Researcher: The target is a helix-turn-helix transcriptional regulator from Actinomycetes, possibly just one domain of it: MPHASPLERALAERLGLTLRTLREERGLTQEVVAQRSDISRQHLQLLEAGIARRQSREPSNPRIGTLVALAGTLGVPVAQLVDDVFGRQAG

The starting nanobody, numbered sequentially along its chain, is: QVQLQESGGGLVQAGGSLTLSCAVSGLTFSTYSMGWFRQAPGKEREFVAAIYRSGGYTYYTDSVKGRFTISRDNAKNTVFLQMNSLKPEDTAVYYCAAGSRGVLAFRVFSGELDYWGQGTQVTVSS

Predicted complex (target, then binder):
């Protein structure tokens, strides 16, 4: 069975840290952000930790719709969020 | 060779204004987000402001919000920092930096930034 690559883990962790940073800067709780984004608080907690499941600790891989909702809640363009997480050096 | 060259620093009284410039050569400027950092004596370098490669999105640290404005001119390969209502706490060496990601990476992932300038001193007297 294939396992998550080191790159997938790094991207999930980068997304998690980015989301947590944005939320904390706005003084918002995970509950409030999750509620406004139509996901569970537990789902957001896992996303911020960069994992999909607590036990297996597989890297998170949220749907595009989840990212769009979170970006809207956090007041950033989704393209900017994606670029911070998945962007690579131009060249 | 990539070069980032800051200018516009100096001595100014509290409440005054300065404009910093960073001229960039040796890269495709329009594909880079640009940012400013500062380092006061004995302190860690800290994020100040960043501007997305398109120019359409900016991000500031809380202590400069409303007082500082970052902008860019892609035709001149230059990024600017307009600093108004300066305080003694703004005294630092100011550095420009370039990165190929979005602007939050300047605060969150600053160790991944590709290029840094040499710095320009800003001193704000009481």

Modeller: All the structures and binding effects here come from computation, not measurement.

Researcher: What does Y32N/V103Q do to the nanobody?

Modeller: Predicted affinity decreases sharply, and no reliable pose emerges. Originally, Y32 in CDR1 only brushes the target's Q89, while V103 in CDR3 hydrogen-bonds through its backbone to the target's Q80. Either substitution could be responsible. The starting sequence remains the working design.

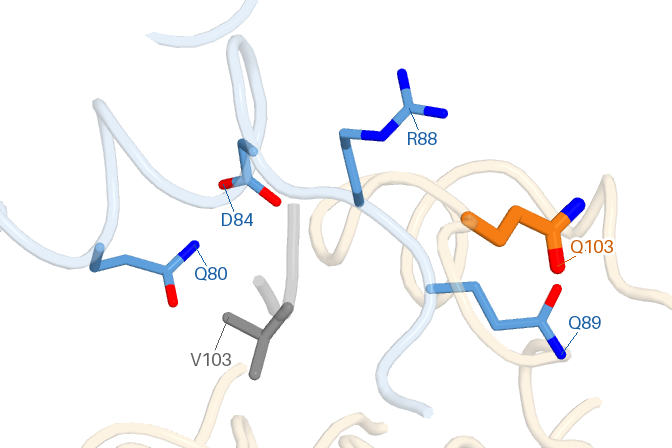
V103Q overlaid on the earlier pose near target Q80 and D84, with the old side chain gray, the new one orange and target residues blue. Throughout, dashed lines are the polar contacts of just the one model drawn; the text goes by what most predictions agree on, which may be fewer bonds.

Researcher: And V103I/F109Y, both in CDR3?

Modeller: Predicted affinity is essentially unchanged. I103 keeps the backbone bond to target Q80 and adds one to D84, but the binder's A105 loses its own bond to D84. Y109 lies against target R14 and L17 as phenylalanine does. Both conservative substitutions seem tolerated, though neither is kept.

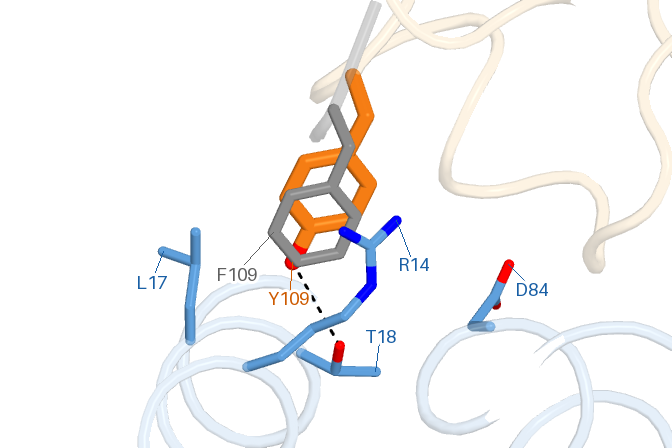
F109Y beside target R14 and L17.

Researcher: How about R101S/E112D in the same loop?

Modeller: Predicted affinity increases, and this becomes the working design. R101 contacts target D84, V85 and G87, but holds its positive charge close to the target's R14. Serine only grazes D83 and G87, while D112 preserves glutamate's salt bridge to R14. Relief of repulsion may outweigh the lost contacts, although the two substitutions cannot be separated.

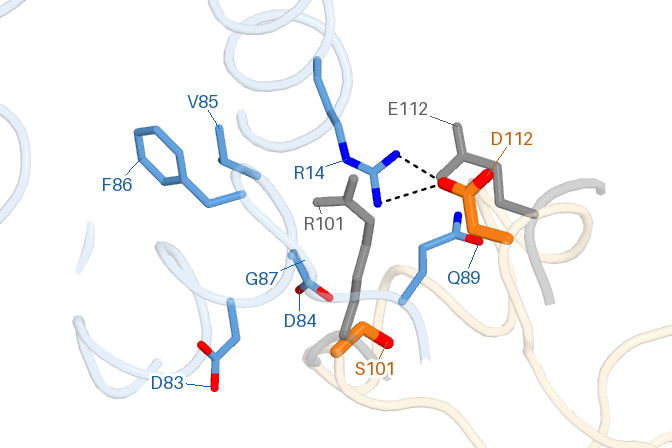
R101S/E112D with target R14, D84 and G87.

Researcher: What happens with Y59S in CDR2?

Modeller: The mutant's predicted affinity decreases. Tyrosine both rests against the target's E25 and hydrogen-bonds to it, whereas serine makes no lasting contact. It still has a hydroxyl, but is probably too short to deliver it. Y59 stays.

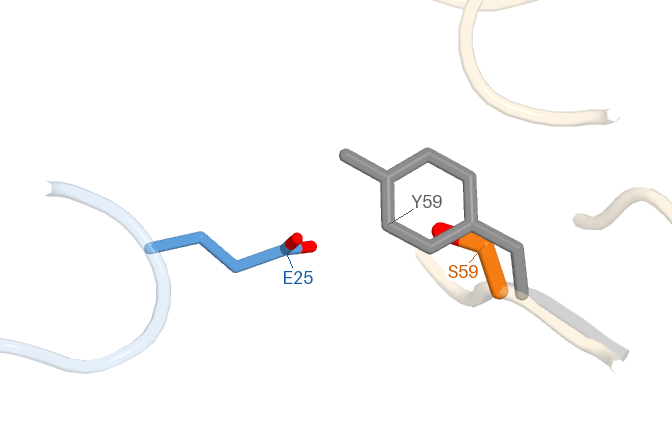
Y59S and target E25.

Researcher: What about Y57M/R107I?

Modeller: There is a large decrease in predicted affinity, with no dependable pose. In the working design, Y57 of CDR2 covers target V76, P77 and Q80, and R107 of CDR3 forms a salt bridge with E25. Methionine lacks the flat ring and isoleucine the charge, so either loss might matter. Both are discarded.

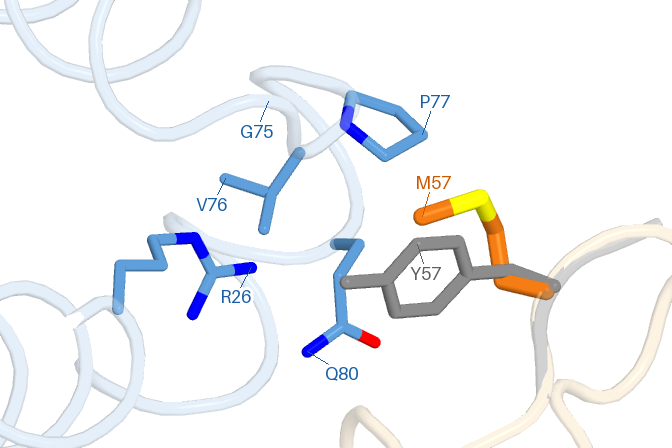
Y57M overlaid on the earlier pose near target V76, P77 and Q80.

Researcher: And Y52L alone, in CDR2?

Modeller: Predicted affinity decreases steeply, and the binder has no convincing placement. Y52 sits against the target's helical Q80 and D83 and hydrogen-bonds to D83. Leucine offers neither ring nor hydroxyl, which probably makes it a poor partner for this polar surface. Tyrosine stays.

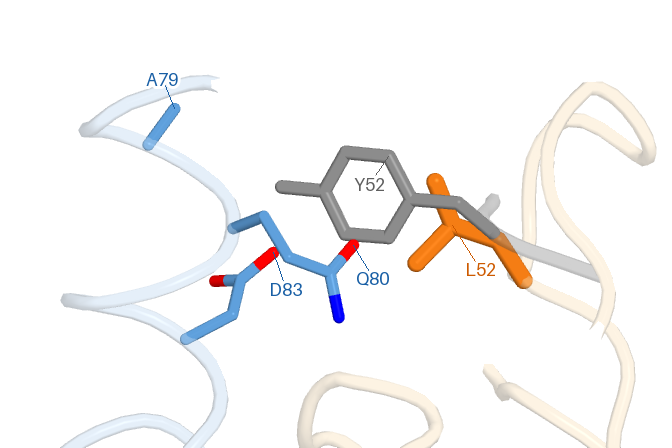
Y52L with target A79, Q80 and D83.

Researcher: What comes of Y57Q/D114E?

Modeller: An increase in predicted affinity, so both carry forward. Q57 still touches target P77 and Q80 but gives up V76. In CDR3, position 114 trades a faint contact with target R88 for one with Q89. The binder's S100 gains a hydrogen bond to the target's G87 backbone, while V103 loses one to D84. These shifts do not clearly explain the gain.

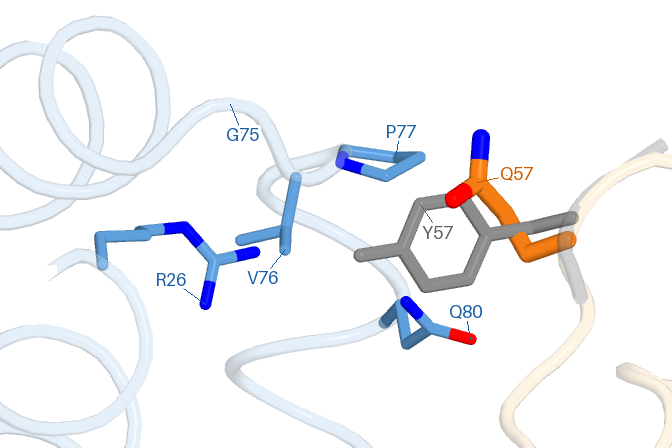
Y57Q beside target V76, P77 and Q80.

Researcher: How does G102S/L104P fare in CDR3?

Modeller: Predicted affinity decreases greatly, leaving no trustworthy pose. G102 and L104 both bond to the target's D84 through their backbones, and leucine also meets T18, T21 and L22. Proline has no backbone NH to donate, and serine restricts the conformations open to glycine. Either could distort the loop, and neither is kept.

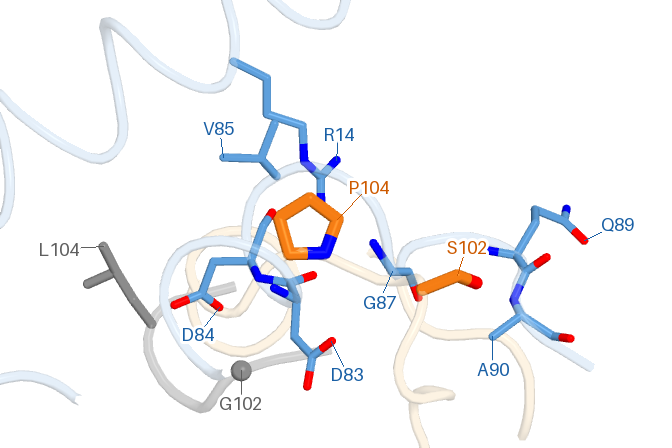
G102S/L104P overlaid on the earlier pose near target D83 and D84.

Researcher: And Y52F/L104V?

Modeller: Here predicted affinity decreases. F52 still lies on target Q80 and D83, but tyrosine's hydrogen bonds to them vanish. V104 retains leucine's contacts. Elsewhere, the binder's Y59 loses its bond to target E25, which now has binder K65 as a salt-bridge partner and the like-charged D62 nearby. The missing hydroxyl is a plausible cause, though not an isolated one. The working design stands.

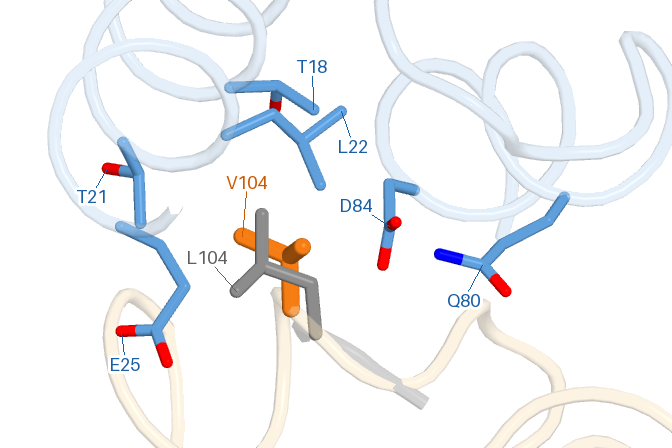
L104V among target T18, T21, L22 and D84.

Researcher: What does Q57Y/L104T give?

Modeller: Predicted affinity increases, making this the working design. The restored Y57 regains target V76. T104 gives up T21 but keeps T18, L22 and the backbone bond to D84, and adds hydrogen bonds to Q80 and D84. Threonine plausibly suits this border between nonpolar and polar surface, having both a methyl and a hydroxyl. The binder's G102 also switches its backbone bond from D84 to D83. Neither substitution can take sole credit.

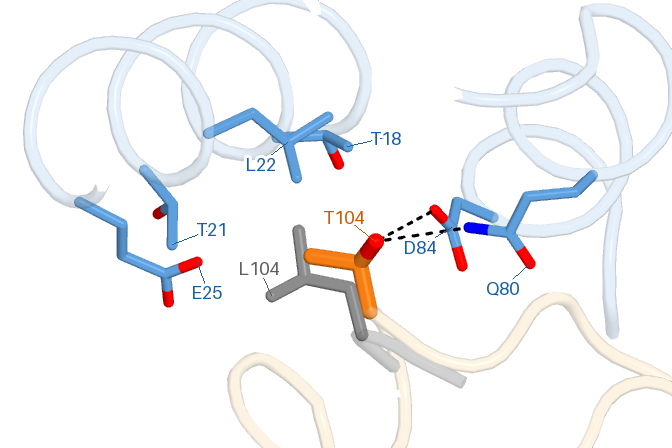
L104T with target T18, L22, Q80 and D84.

Researcher: What about G102F/D112E?

Modeller: Predicted affinity decreases drastically, and the pose becomes uncertain. G102 bonds backbone to backbone with target D83, while D112 pairs with R14. Glutamate makes that same salt bridge in the starting design, so I suspect the bulky phenylalanine, placed where the loop approaches the target closely. The pair is dropped.

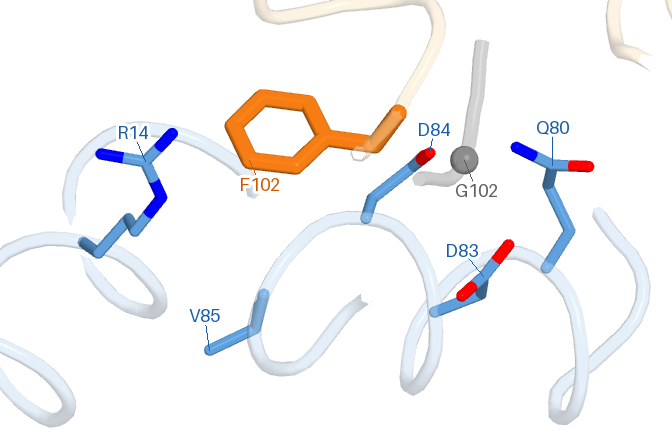
G102F near target D83 and D84.

Researcher: And V103G/R107K?

Modeller: This brings a large decrease in predicted affinity and no credible pose. V103 bonds through its backbone to target Q80 and D84, and R107 leans on E25 in a salt bridge. Glycine may loosen the loop, while lysine keeps the charge but lacks arginine's broad bonding group. Their effects are inseparable, and both are rejected.

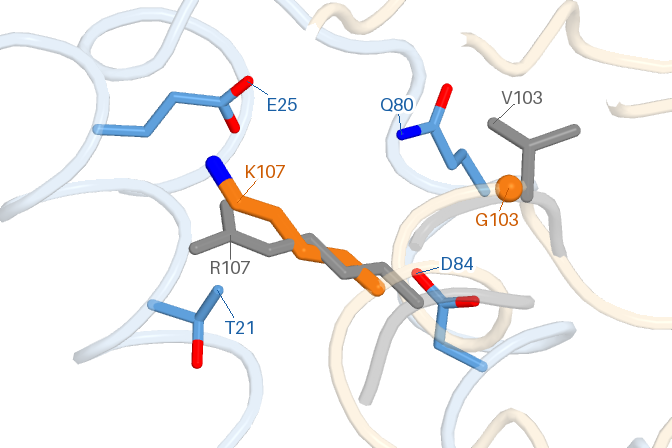
V103G/R107K with target E25, Q80 and D84.

Researcher: How does Y52E/G111K compare?

Modeller: Its predicted affinity decreases. Y52 hydrogen-bonds to target D83 and the A79 backbone, whereas glutamate only skims Q80, perhaps repelled by D83. The binder's T104 also loses its bond to Q80. Position 111 in CDR3 makes no stable contact before or after, so 52 is the likelier cause. Neither carries forward.

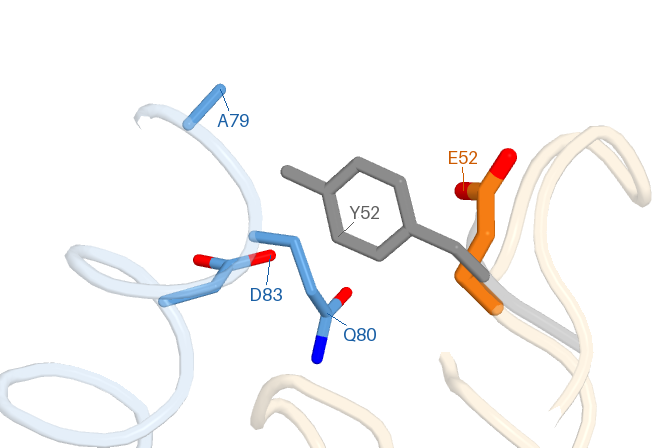
Y52E beside target A79, Q80 and D83.

Researcher: What happens with Y57R/S100N?

Modeller: Predicted affinity decreases markedly, with no well-defined pose. The substitutions replace the ring lying over target V76, P77 and Q80 and the CDR3 serine that hydrogen-bonds to the target's R88 backbone. This mutant alone cannot say which matters more, and the working design is unchanged.

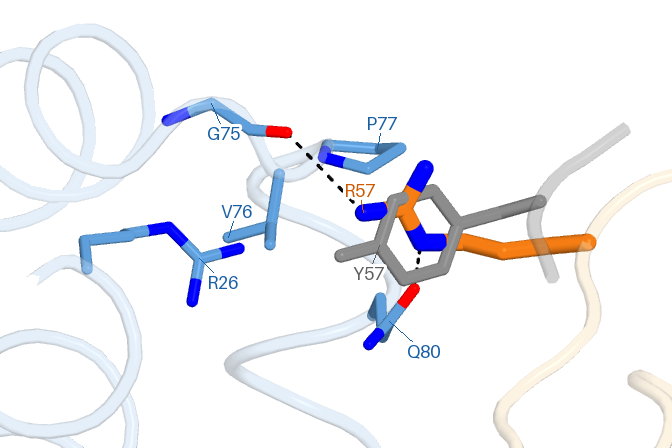
Y57R near target R26, V76, P77 and Q80.

Researcher: And S101Y?

Modeller: Predicted affinity decreases. Serine hardly meets target D83 and G87, while tyrosine settles against G87 and R88, so the added contact does not explain the result. Since serine also replaces arginine in an improved mutant, this position may simply prefer something small. S101 stays.

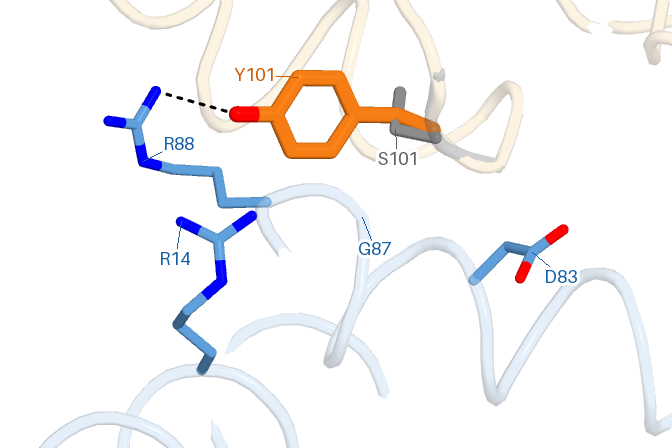
S101Y with target D83, G87 and R88.

Researcher: What about V108F/F109A in CDR3?

Modeller: The decrease in predicted affinity is large. F108 reaches target R14, L17 and T18 but leaves valine's contact with T21. A109 only brushes R14, where the original ring covers R14 and L17. Moving the aromatic group one position apparently fails to replace that packing, though crowding at 108 could contribute too. Both are discarded.

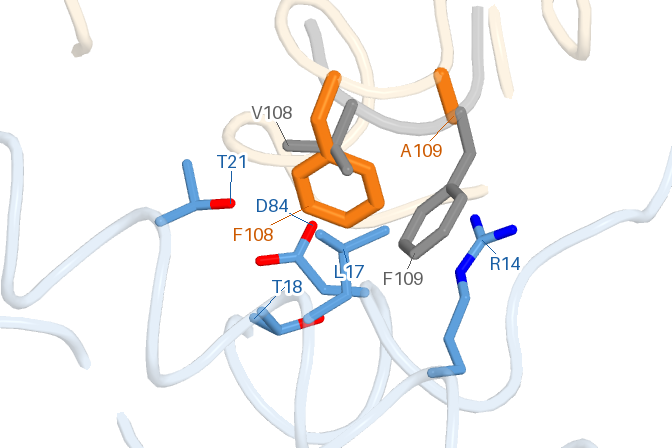
V108F/F109A against target R14, L17, T18 and T21.

Researcher: And V108L?

Modeller: Predicted affinity increases, and the working design takes it on. Leucine keeps valine's contacts with target L17 and T21 and extends to T18. The binder's R107 loses its packing on E25 but retains the salt bridge. The longer aliphatic side chain probably fills this face of the helix better.

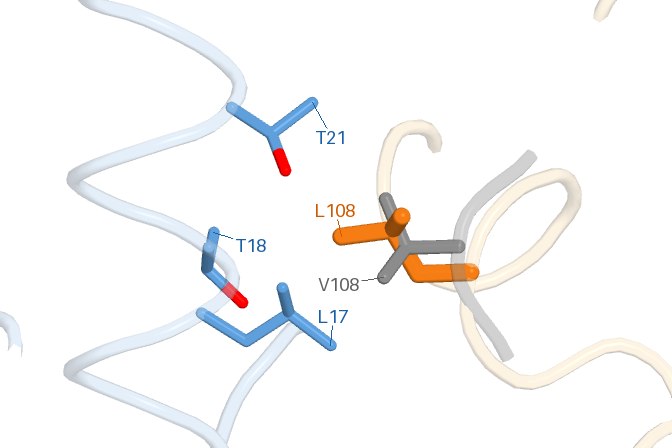
V108L against target L17, T18 and T21.

Researcher: What does G99R do in CDR3?

Modeller: It decreases predicted affinity substantially. Glycine has no persistent target contact, and arginine only grazes target R88 and Q89. The binder's S100 gains a backbone bond with R88, but A105 loses packing on D84, and D112 loses its salt bridge to R14. Glycine may therefore help shape the loop, and it stays.

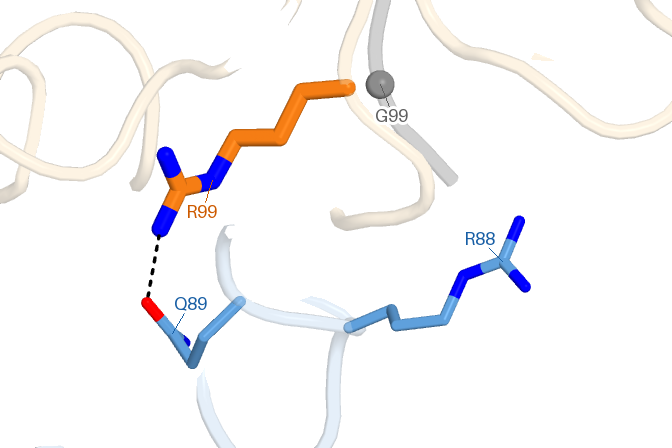
G99R near target R88 and Q89.

Researcher: And Y57R by itself?

Modeller: Predicted affinity decreases heavily. Arginine hydrogen-bonds to target Q80 and the G75 backbone, but loses tyrosine's contact with P77 and brings positive charge near the target's R26. The binder's Y52, G102 and V103 also lose bonds to A79, D83 and Q80, respectively. Repulsion may be unsettling the interface, and this substitution could suffice to explain the Y57R/S100N result. Y57 stays.

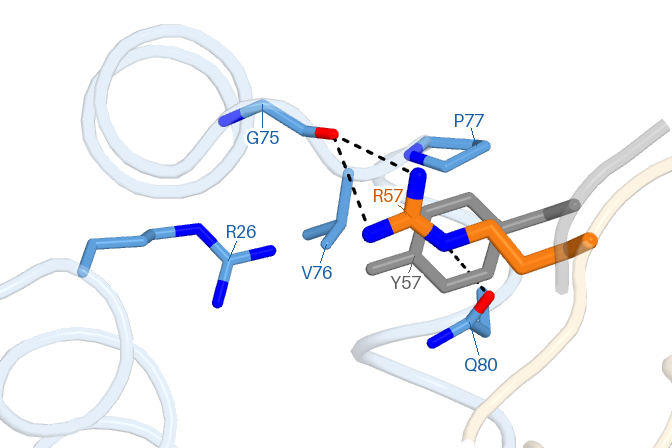
Y57R with target R26, G75, P77 and Q80.

Researcher: Which design is best overall?

Modeller: The one carrying R101S/L104T/V108L/E112D/D114E. Its predicted affinity is far above that of the start, and its interface is modelled with confidence: QVQLQESGGGLVQAGGSLTLSCAVSGLTFSTYSMGWFRQAPGKEREFVAAIYRSGGYTYYTDSVKGRFTISRDNAKNTVFLQMNSLKPEDTAVYYCAAGSSGVTAFRLFSGDLEYWGQGTQVTVSS

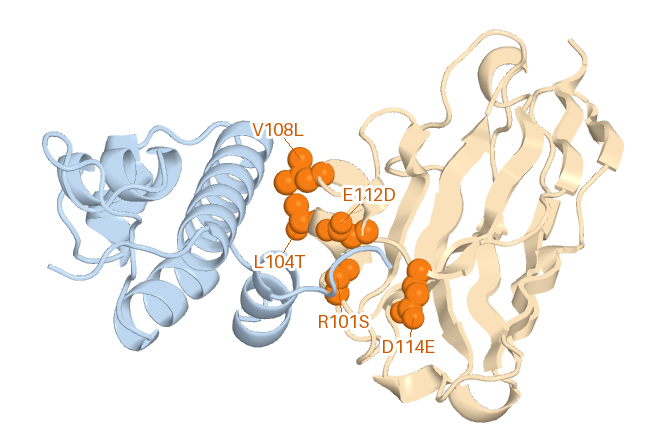
The final complex, with the target pale blue, the binder pale orange and side chains that differ from the start as orange spheres.

Researcher: So what does this target want from a binder?

Modeller: The predictions favor a binder that surrounds the target's Q80, D83 and D84 with hydrogen bonds. These come from Y52, the backbone of binder residues 102 to 105, and threonine at 104, with R53 adding a salt bridge to D83. On the helix bearing target R14, L17, T18 and T21, they favor leucine at 108 and an aromatic ring at 109. The target's R14 takes an acidic partner at 112, and E25 takes R107 and Y59. Position 57 accommodates uncharged tyrosine or glutamine over target P77 and Q80.

They disfavor positive charge near the target's R14 or R26, bulk at binder position 101, and replacing the tyrosines at 52 and 59. They also favor keeping G99 and G102, retaining valine or isoleucine at 103, and avoiding proline at 104, although the evidence for 102 to 104 comes only from paired substitutions.